# Designing an antibody Fv against a cyanobacterial HMA domain

The target is an HMA domain-containing protein from Cyanophyceae.

Target sequence: MVTMTLQLKVPKMACSACVNTIAKAVQSIDPAANVEADPKTKLVKIQTVKPESAIREAIADAGYPAA

Starting Fv, numbered sequentially along each chain: VH: EVQLVESGGGLVQPGRSLTLSCGASGFKYIIPAMHWVRQAPGKGLEWVSGIHTVLDKTGYADSVKGRFIISRDNAKNSLYLHMRSLTAEDTALYYCAKLGPYPVYDGRGSEYWGQGTLVTVSS VL: QSVLTQPPSVSAAPGQKVAISCSGSTSNAGFEYFSWYQQFPGTAPKLLLYDDNKRPSGIPDRFSGSKSGTSATLGITGLQTGDEAVYFCSTGEVQLVRWLFGGGTKLTVL

Every structure and binding effect described here is a computational prediction, not a measurement.

## The rim of the site and the helix bearing target Glu57 and Asp61

The first variant combines heavy P32T and V104I. Heavy Pro32 rests against target Asp61, while heavy Val104 grazes target Glu57. One would expect this variant to bind more weakly than the starting design. Thr32 hydrogen-bonds to Asp61 and Ile104 packs against Glu57, so the contacts alone do not explain the decline.

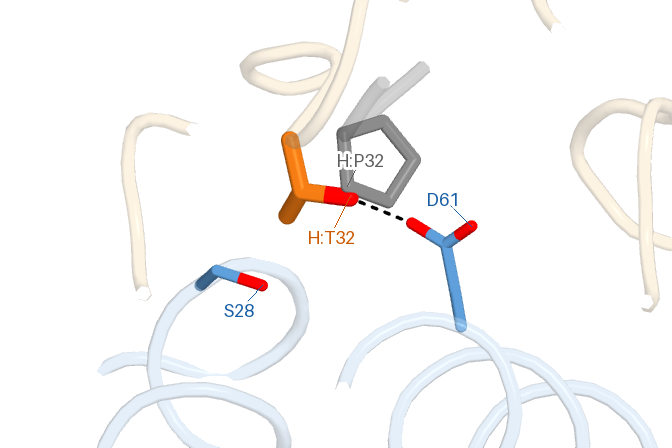
Heavy P32T beside target Ser28 and Asp61, with the old side chain gray, the new one orange and target residues blue. Only one of the repeated predictions is pictured each time, with dashes for its possible hydrogen bonds; only those that persist from model to model count as bonds in the text.

Next, heavy D106Y is paired with light Q95V. Heavy Asp106 hydrogen-bonds through its backbone to target Glu57, and light Gln95 bonds to the backbone of target Ala62. The pair appears to impair predicted binding severely, and no reliable bound arrangement emerges. Valine cannot make a side-chain hydrogen bond and tyrosine adds bulk, so either could be responsible.

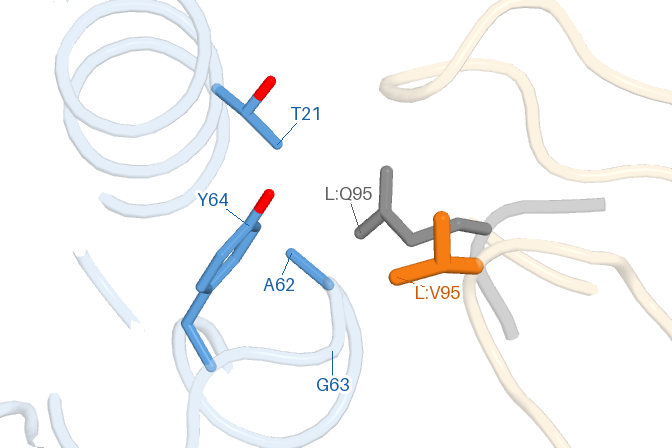
Light Q95V near target Thr21, Ala62, Gly63 and Tyr64.

Heavy Y29S and Y102R replace two aromatic rings. Heavy Tyr29 lies against target Ile29 and Ala54, and heavy Tyr102 against target Ala60 and Pro65. The combination is a large predicted loss for binding, with the Fv's position left uncertain. Small serine and charged arginine are probably poor substitutes for rings covering nonpolar surface.

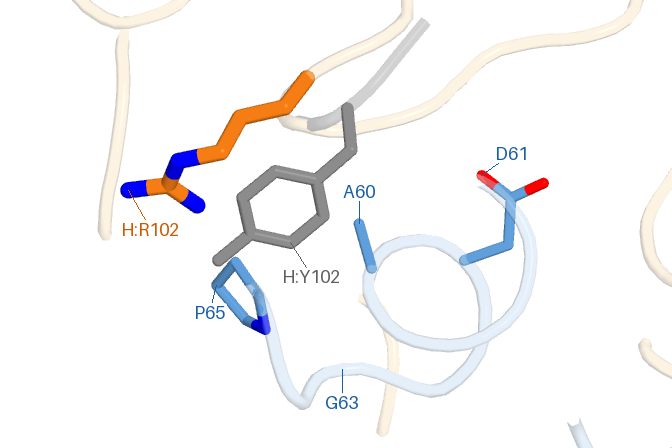
Heavy Y102R near target Ala60, Asp61, Gly63 and Pro65.

Heavy H52R comes with D106E. Heavy His52, in CDR-H2, hydrogen-bonds to the backbone of target Asp61, and Asp106 has its backbone bond to Glu57. Carrying both mutations, the modelled complex appears far less stable than the starting one, and its geometry cannot be trusted. Both side chains grow longer, which may disturb the fit around these bonds.

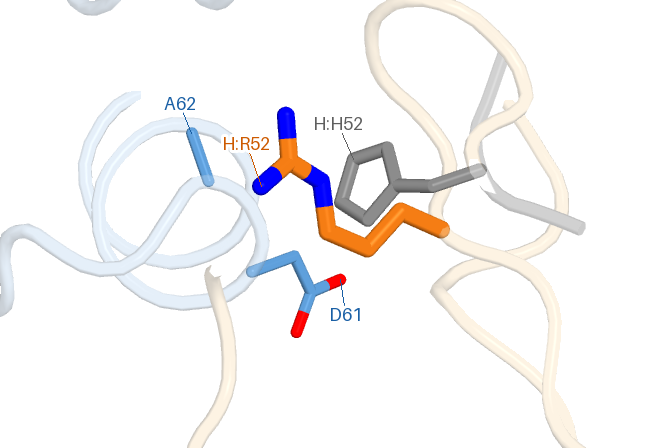
Heavy H52R near target Asp61 and Ala62.

Heavy P32I and T53V change CDR-H1 and CDR-H2 together. Pro32 contacts target Asp61, whereas Thr53 has no lasting contact with the target. Bearing these substitutions, the binder is predicted to bind much more strongly, and this becomes the best design so far. Ile32 keeps the Asp61 contact and also reaches target Ala58, whose methyl group suits a hydrocarbon neighbor. That packing is a plausible cause, although Val53, still away from the target, could help indirectly.

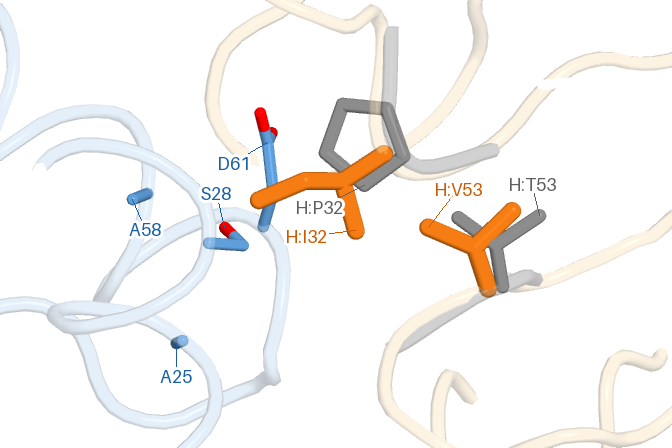
Heavy P32I and T53V, shown with target Ala25, Ser28, Ala58 and Asp61.

Heavy G100R and E111D are added to that design. Both positions are in CDR-H3, and neither original residue steadily touches the target. The thing to know about this pair is that it strengthens the predicted interaction, so both mutations are carried forward. Arg100 packs against target Glu57 and forms salt bridges with it and Asp61, while Asp111 stays out of contact. Heavy Tyr102 also gains a hydrogen bond to target Lys12 and packing against Gly63. Placing a positive charge beside these carboxylates is the likeliest benefit, though it is not tested alone.

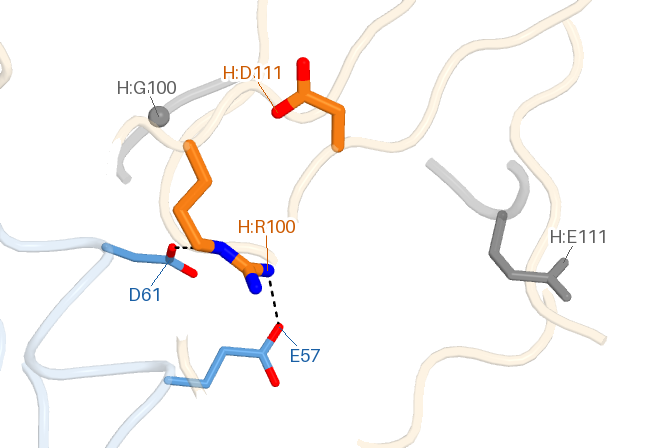
Heavy G100R and E111D, shown with target Glu57 and Asp61.

## The flanks of the site, around target Ile29 and Pro65

Heavy Y29I is combined with V104Q. Tyr29 now covers target Ile29, Lys50 and Ala54, and Val104 leans on target Glu57. One would expect this variant to bind far more weakly than the best design so far. It has no dependable placement on the target. Isoleucine may be too small to span the tyrosine's patch, but the polar Gln104 could also be at fault.

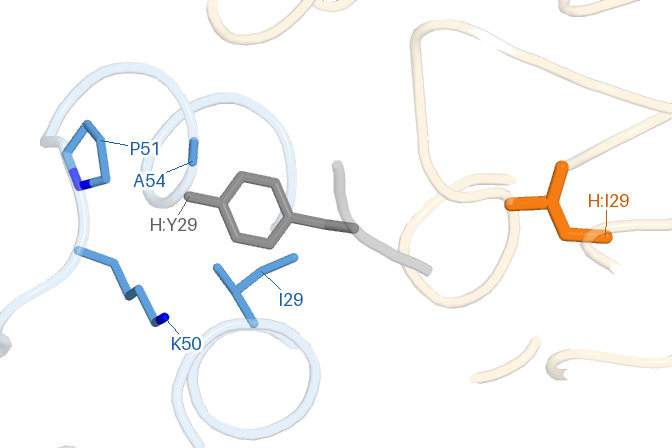
Heavy Y29I, overlaid on the earlier design's pose, with target Ile29, Lys50, Pro51 and Ala54.

Heavy Y29K and Y102M introduce flexible chains. Tyr29 has the same partners, while Tyr102 bonds to target Lys12 and lies over Ala60, Gly63 and Pro65. These mutations appear to impair computed binding greatly, leaving the docking unresolved. Neither replacement offers a flat face, methionine lacks the hydroxyl, and heavy Lys29 might be repelled by target Lys50.

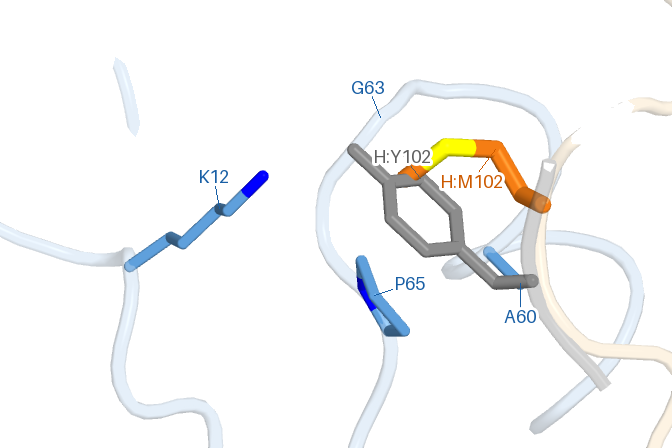
Heavy Y102M near target Lys12, Ala60, Gly63 and Pro65.

Heavy I30T accompanies Y105D. Heavy Ile30 sits against target Ser28, and heavy Tyr105 against target Ser53. This pair is a predicted loss for binding. Thr30 only brushes Ser28, and Asp105 has no persistent partner. Smaller, more polar side chains seem to give up useful packing, and aspartate may be unwelcome near an acidic helix.

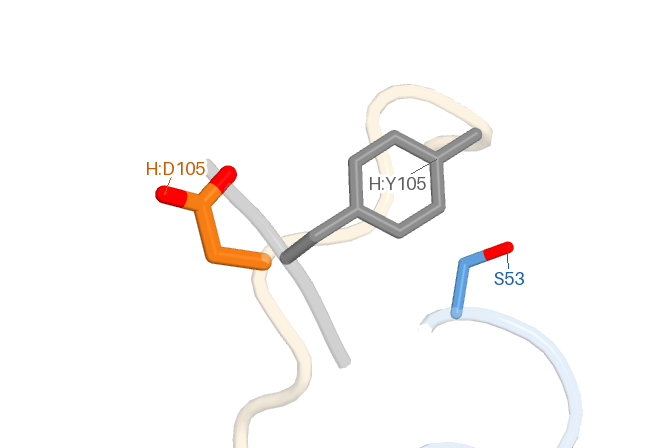
Heavy Y105D near target Ser53.

Heavy Y29W and Y102H exchange each tyrosine for another ring, one over the target's Ile29 patch and the other between its Lys12 and Pro65. Carrying them, the complex is predicted to be less stable than with the best design so far. Trp29 keeps the old contacts and adds target Pro51. His102, however, retains only a glancing contact with Pro65, and heavy Arg100 stops packing against Glu57. The smaller ring at 102 is the likelier culprit, and tryptophan's own effect remains unknown.

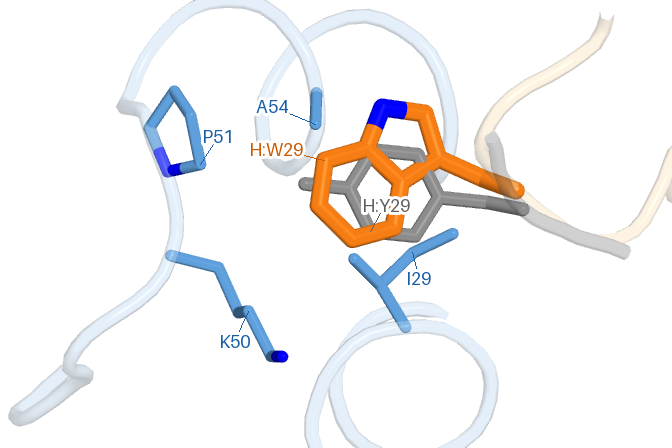
Heavy Y29W near target Ile29, Lys50, Pro51 and Ala54.

Heavy Y102R returns, this time with L55Q. Heavy Leu55 just reaches target Thr21, and Tyr102 holds its contacts with Lys12, Ala60, Gly63 and Pro65. Bearing these substitutions, the binder is expected to bind less strongly. Gln55 settles against Thr21, but Arg102 merely skims Ala60 and Pro65 and makes no bond to Lys12. Elsewhere, heavy Ile32 picks up target Ala25 and Ala62, heavy His52 shifts its bond from the Asp61 backbone to that of Ala62, and light Gln95 loses its bond there. The additions apparently cannot make up for the lost contacts.

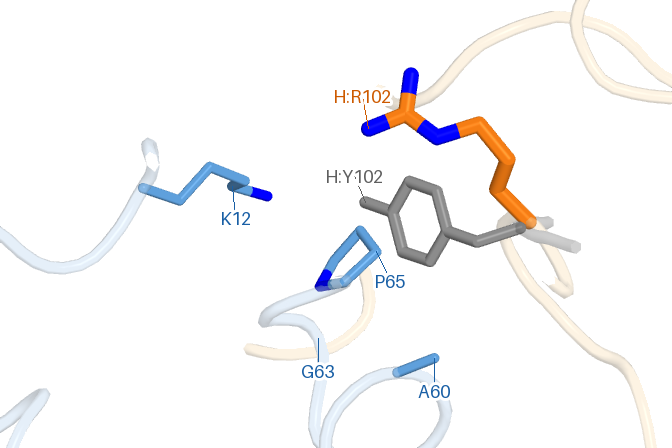
Heavy Y102R near target Lys12, Ala60, Gly63 and Pro65.

## The center of the site, around target Ala58 and Asp61

Heavy I32K is made alone, replacing the isoleucine that packs against target Ala58 and Asp61. The thing to know about I32K is that it sharply weakens the modelled interaction. Lys32 touches target Ser28 and Asp61, but leaves Ala58 and forms no salt bridge. Heavy Ile30 loses Ser28, heavy Tyr102 loses its Lys12 bond, and light Gln95 switches from the backbone of Ala62 to that of Gly63. Despite the nearby acid, this position seems to need nonpolar packing, a reading that also fits the threonine variant.

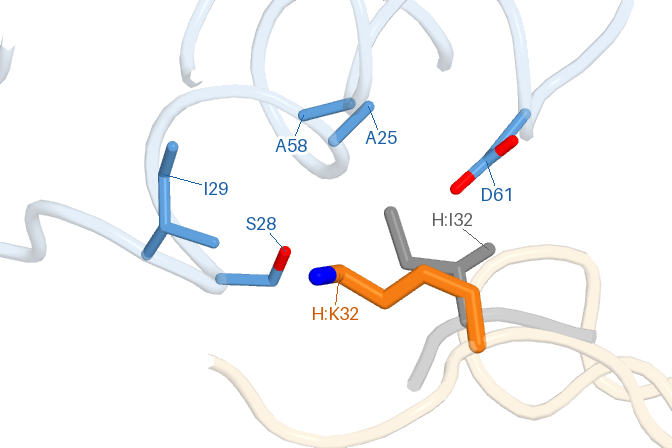
Heavy I32K among target Ala25, Ser28, Ile29, Ala58 and Asp61.

Heavy K98H and R100H alter the basic residues of CDR-H3. Both Lys98 and Arg100 form salt bridges with target Glu57 and Asp61, and Arg100 also packs against Glu57. One would expect this variant to bind much more weakly than the best design so far. His98 hardly reaches either acid, and His100 offers only a hydrogen bond to Asp61. Histidine is shorter and mostly uncharged at neutral pH, which probably explains the missing salt bridges.

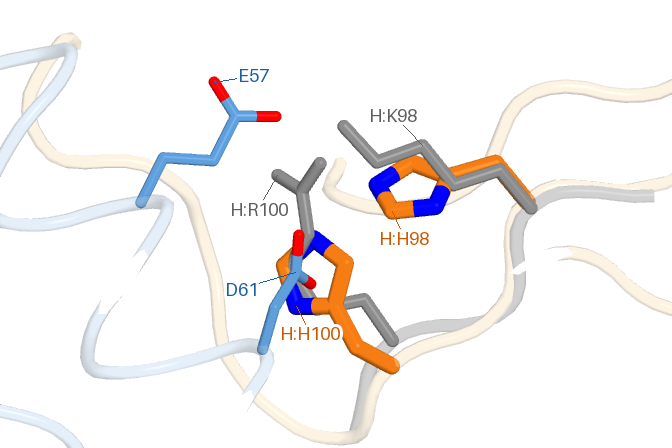
Heavy K98H and R100H beside target Glu57 and Asp61.

Heavy H52N, also made alone, replaces the histidine bonded to the backbone of target Asp61. H52N appears to improve predicted binding and is kept. Asn52 preserves that bond. Heavy Val54 regains a backbone hydrogen bond to target Lys24 and packs against Ala62, while light Gln95 moves its bond from the Ala62 backbone to that of Gly63. A compact amide may let CDR-H2 sit closer, consistent with the poor showing of the variant containing the long Arg52.

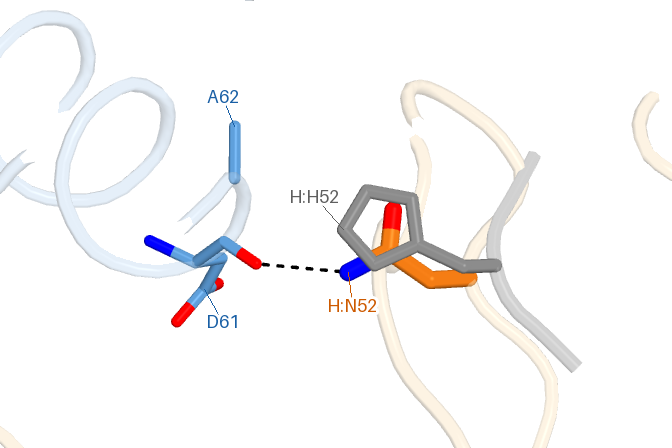
Heavy H52N beside target Asp61 and Ala62.

Heavy I30M is paired with R100D. Ile30 contacts target Ser28, and Arg100 now packs against and forms a salt bridge with Glu57. The pair is a loss for computed binding. Met30 maintains the Ser28 contact, but Asp100 brings a negative charge close to Glu57 and Asp61. Heavy Val54 also loses its contact with target Ala62, and heavy Tyr105 its packing against target Arg56. Repulsion in place of attraction is the most likely cause.

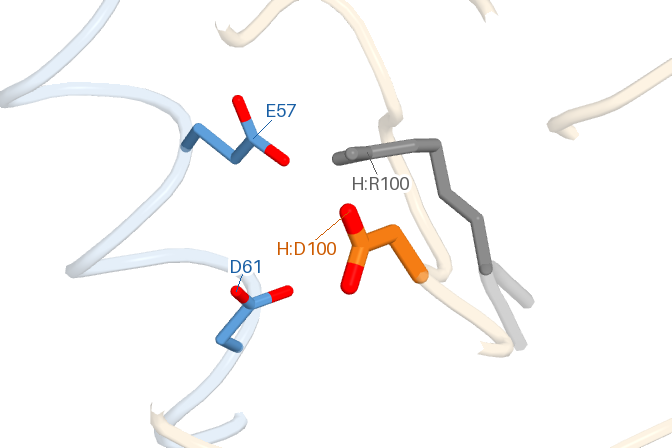
Heavy R100D beside target Glu57 and Asp61.

## The whole interface

The best design overall carries heavy P32I, H52N, T53V, G100R and E111D, with the light chain unchanged. It is predicted to bind far better than the starting design, and its interface is modelled with confidence.

Final sequence: VH: EVQLVESGGGLVQPGRSLTLSCGASGFKYIIIAMHWVRQAPGKGLEWVSGINVVLDKTGYADSVKGRFIISRDNAKNSLYLHMRSLTAEDTALYYCAKLRPYPVYDGRGSDYWGQGTLVTVSS VL: QSVLTQPPSVSAAPGQKVAISCSGSTSNAGFEYFSWYQQFPGTAPKLLLYDDNKRPSGIPDRFSGSKSGTSATLGITGLQTGDEAVYFCSTGEVQLVRWLFGGGTKLTVL

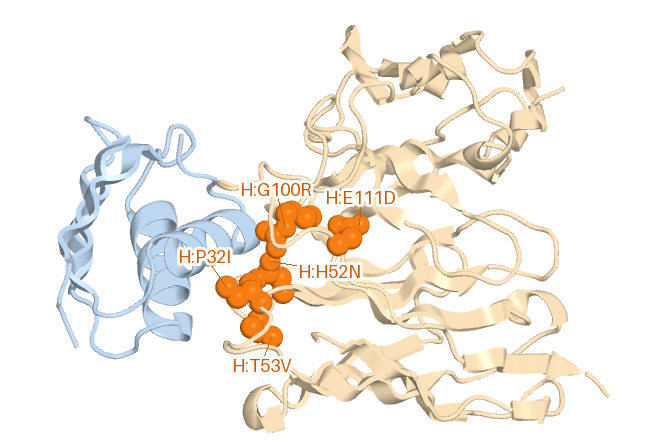
The final complex, with the target pale blue, the binder pale orange and side chains that differ from the start as orange spheres.

The predictions favor long, positive side chains at heavy 98 and 100, facing the acidic patch of target Glu57 and Asp61. Beside these, they favor a branched hydrocarbon at heavy 32 against target Ala58, and a compact hydrogen-bonding residue at heavy 52 for the Asp61 backbone.

On the flanks, they favor tyrosine at heavy 29, over target Ile29, Lys50 and Ala54, and at heavy 102, over Ala60, Gly63 and Pro65 and within reach of Lys12. The evidence for both comes from paired mutations. Heavy Ile30, Val54 and Tyr105 supply further packing, while light Glu32 pairs with target Lys12 and light Val94 and Gln95 meet the loop at Gly63.

The changes to avoid, on these predictions, are lysine at heavy 32, an acid at heavy 100, histidines in place of the basic pair, and small or flexible replacements for the flanking tyrosines.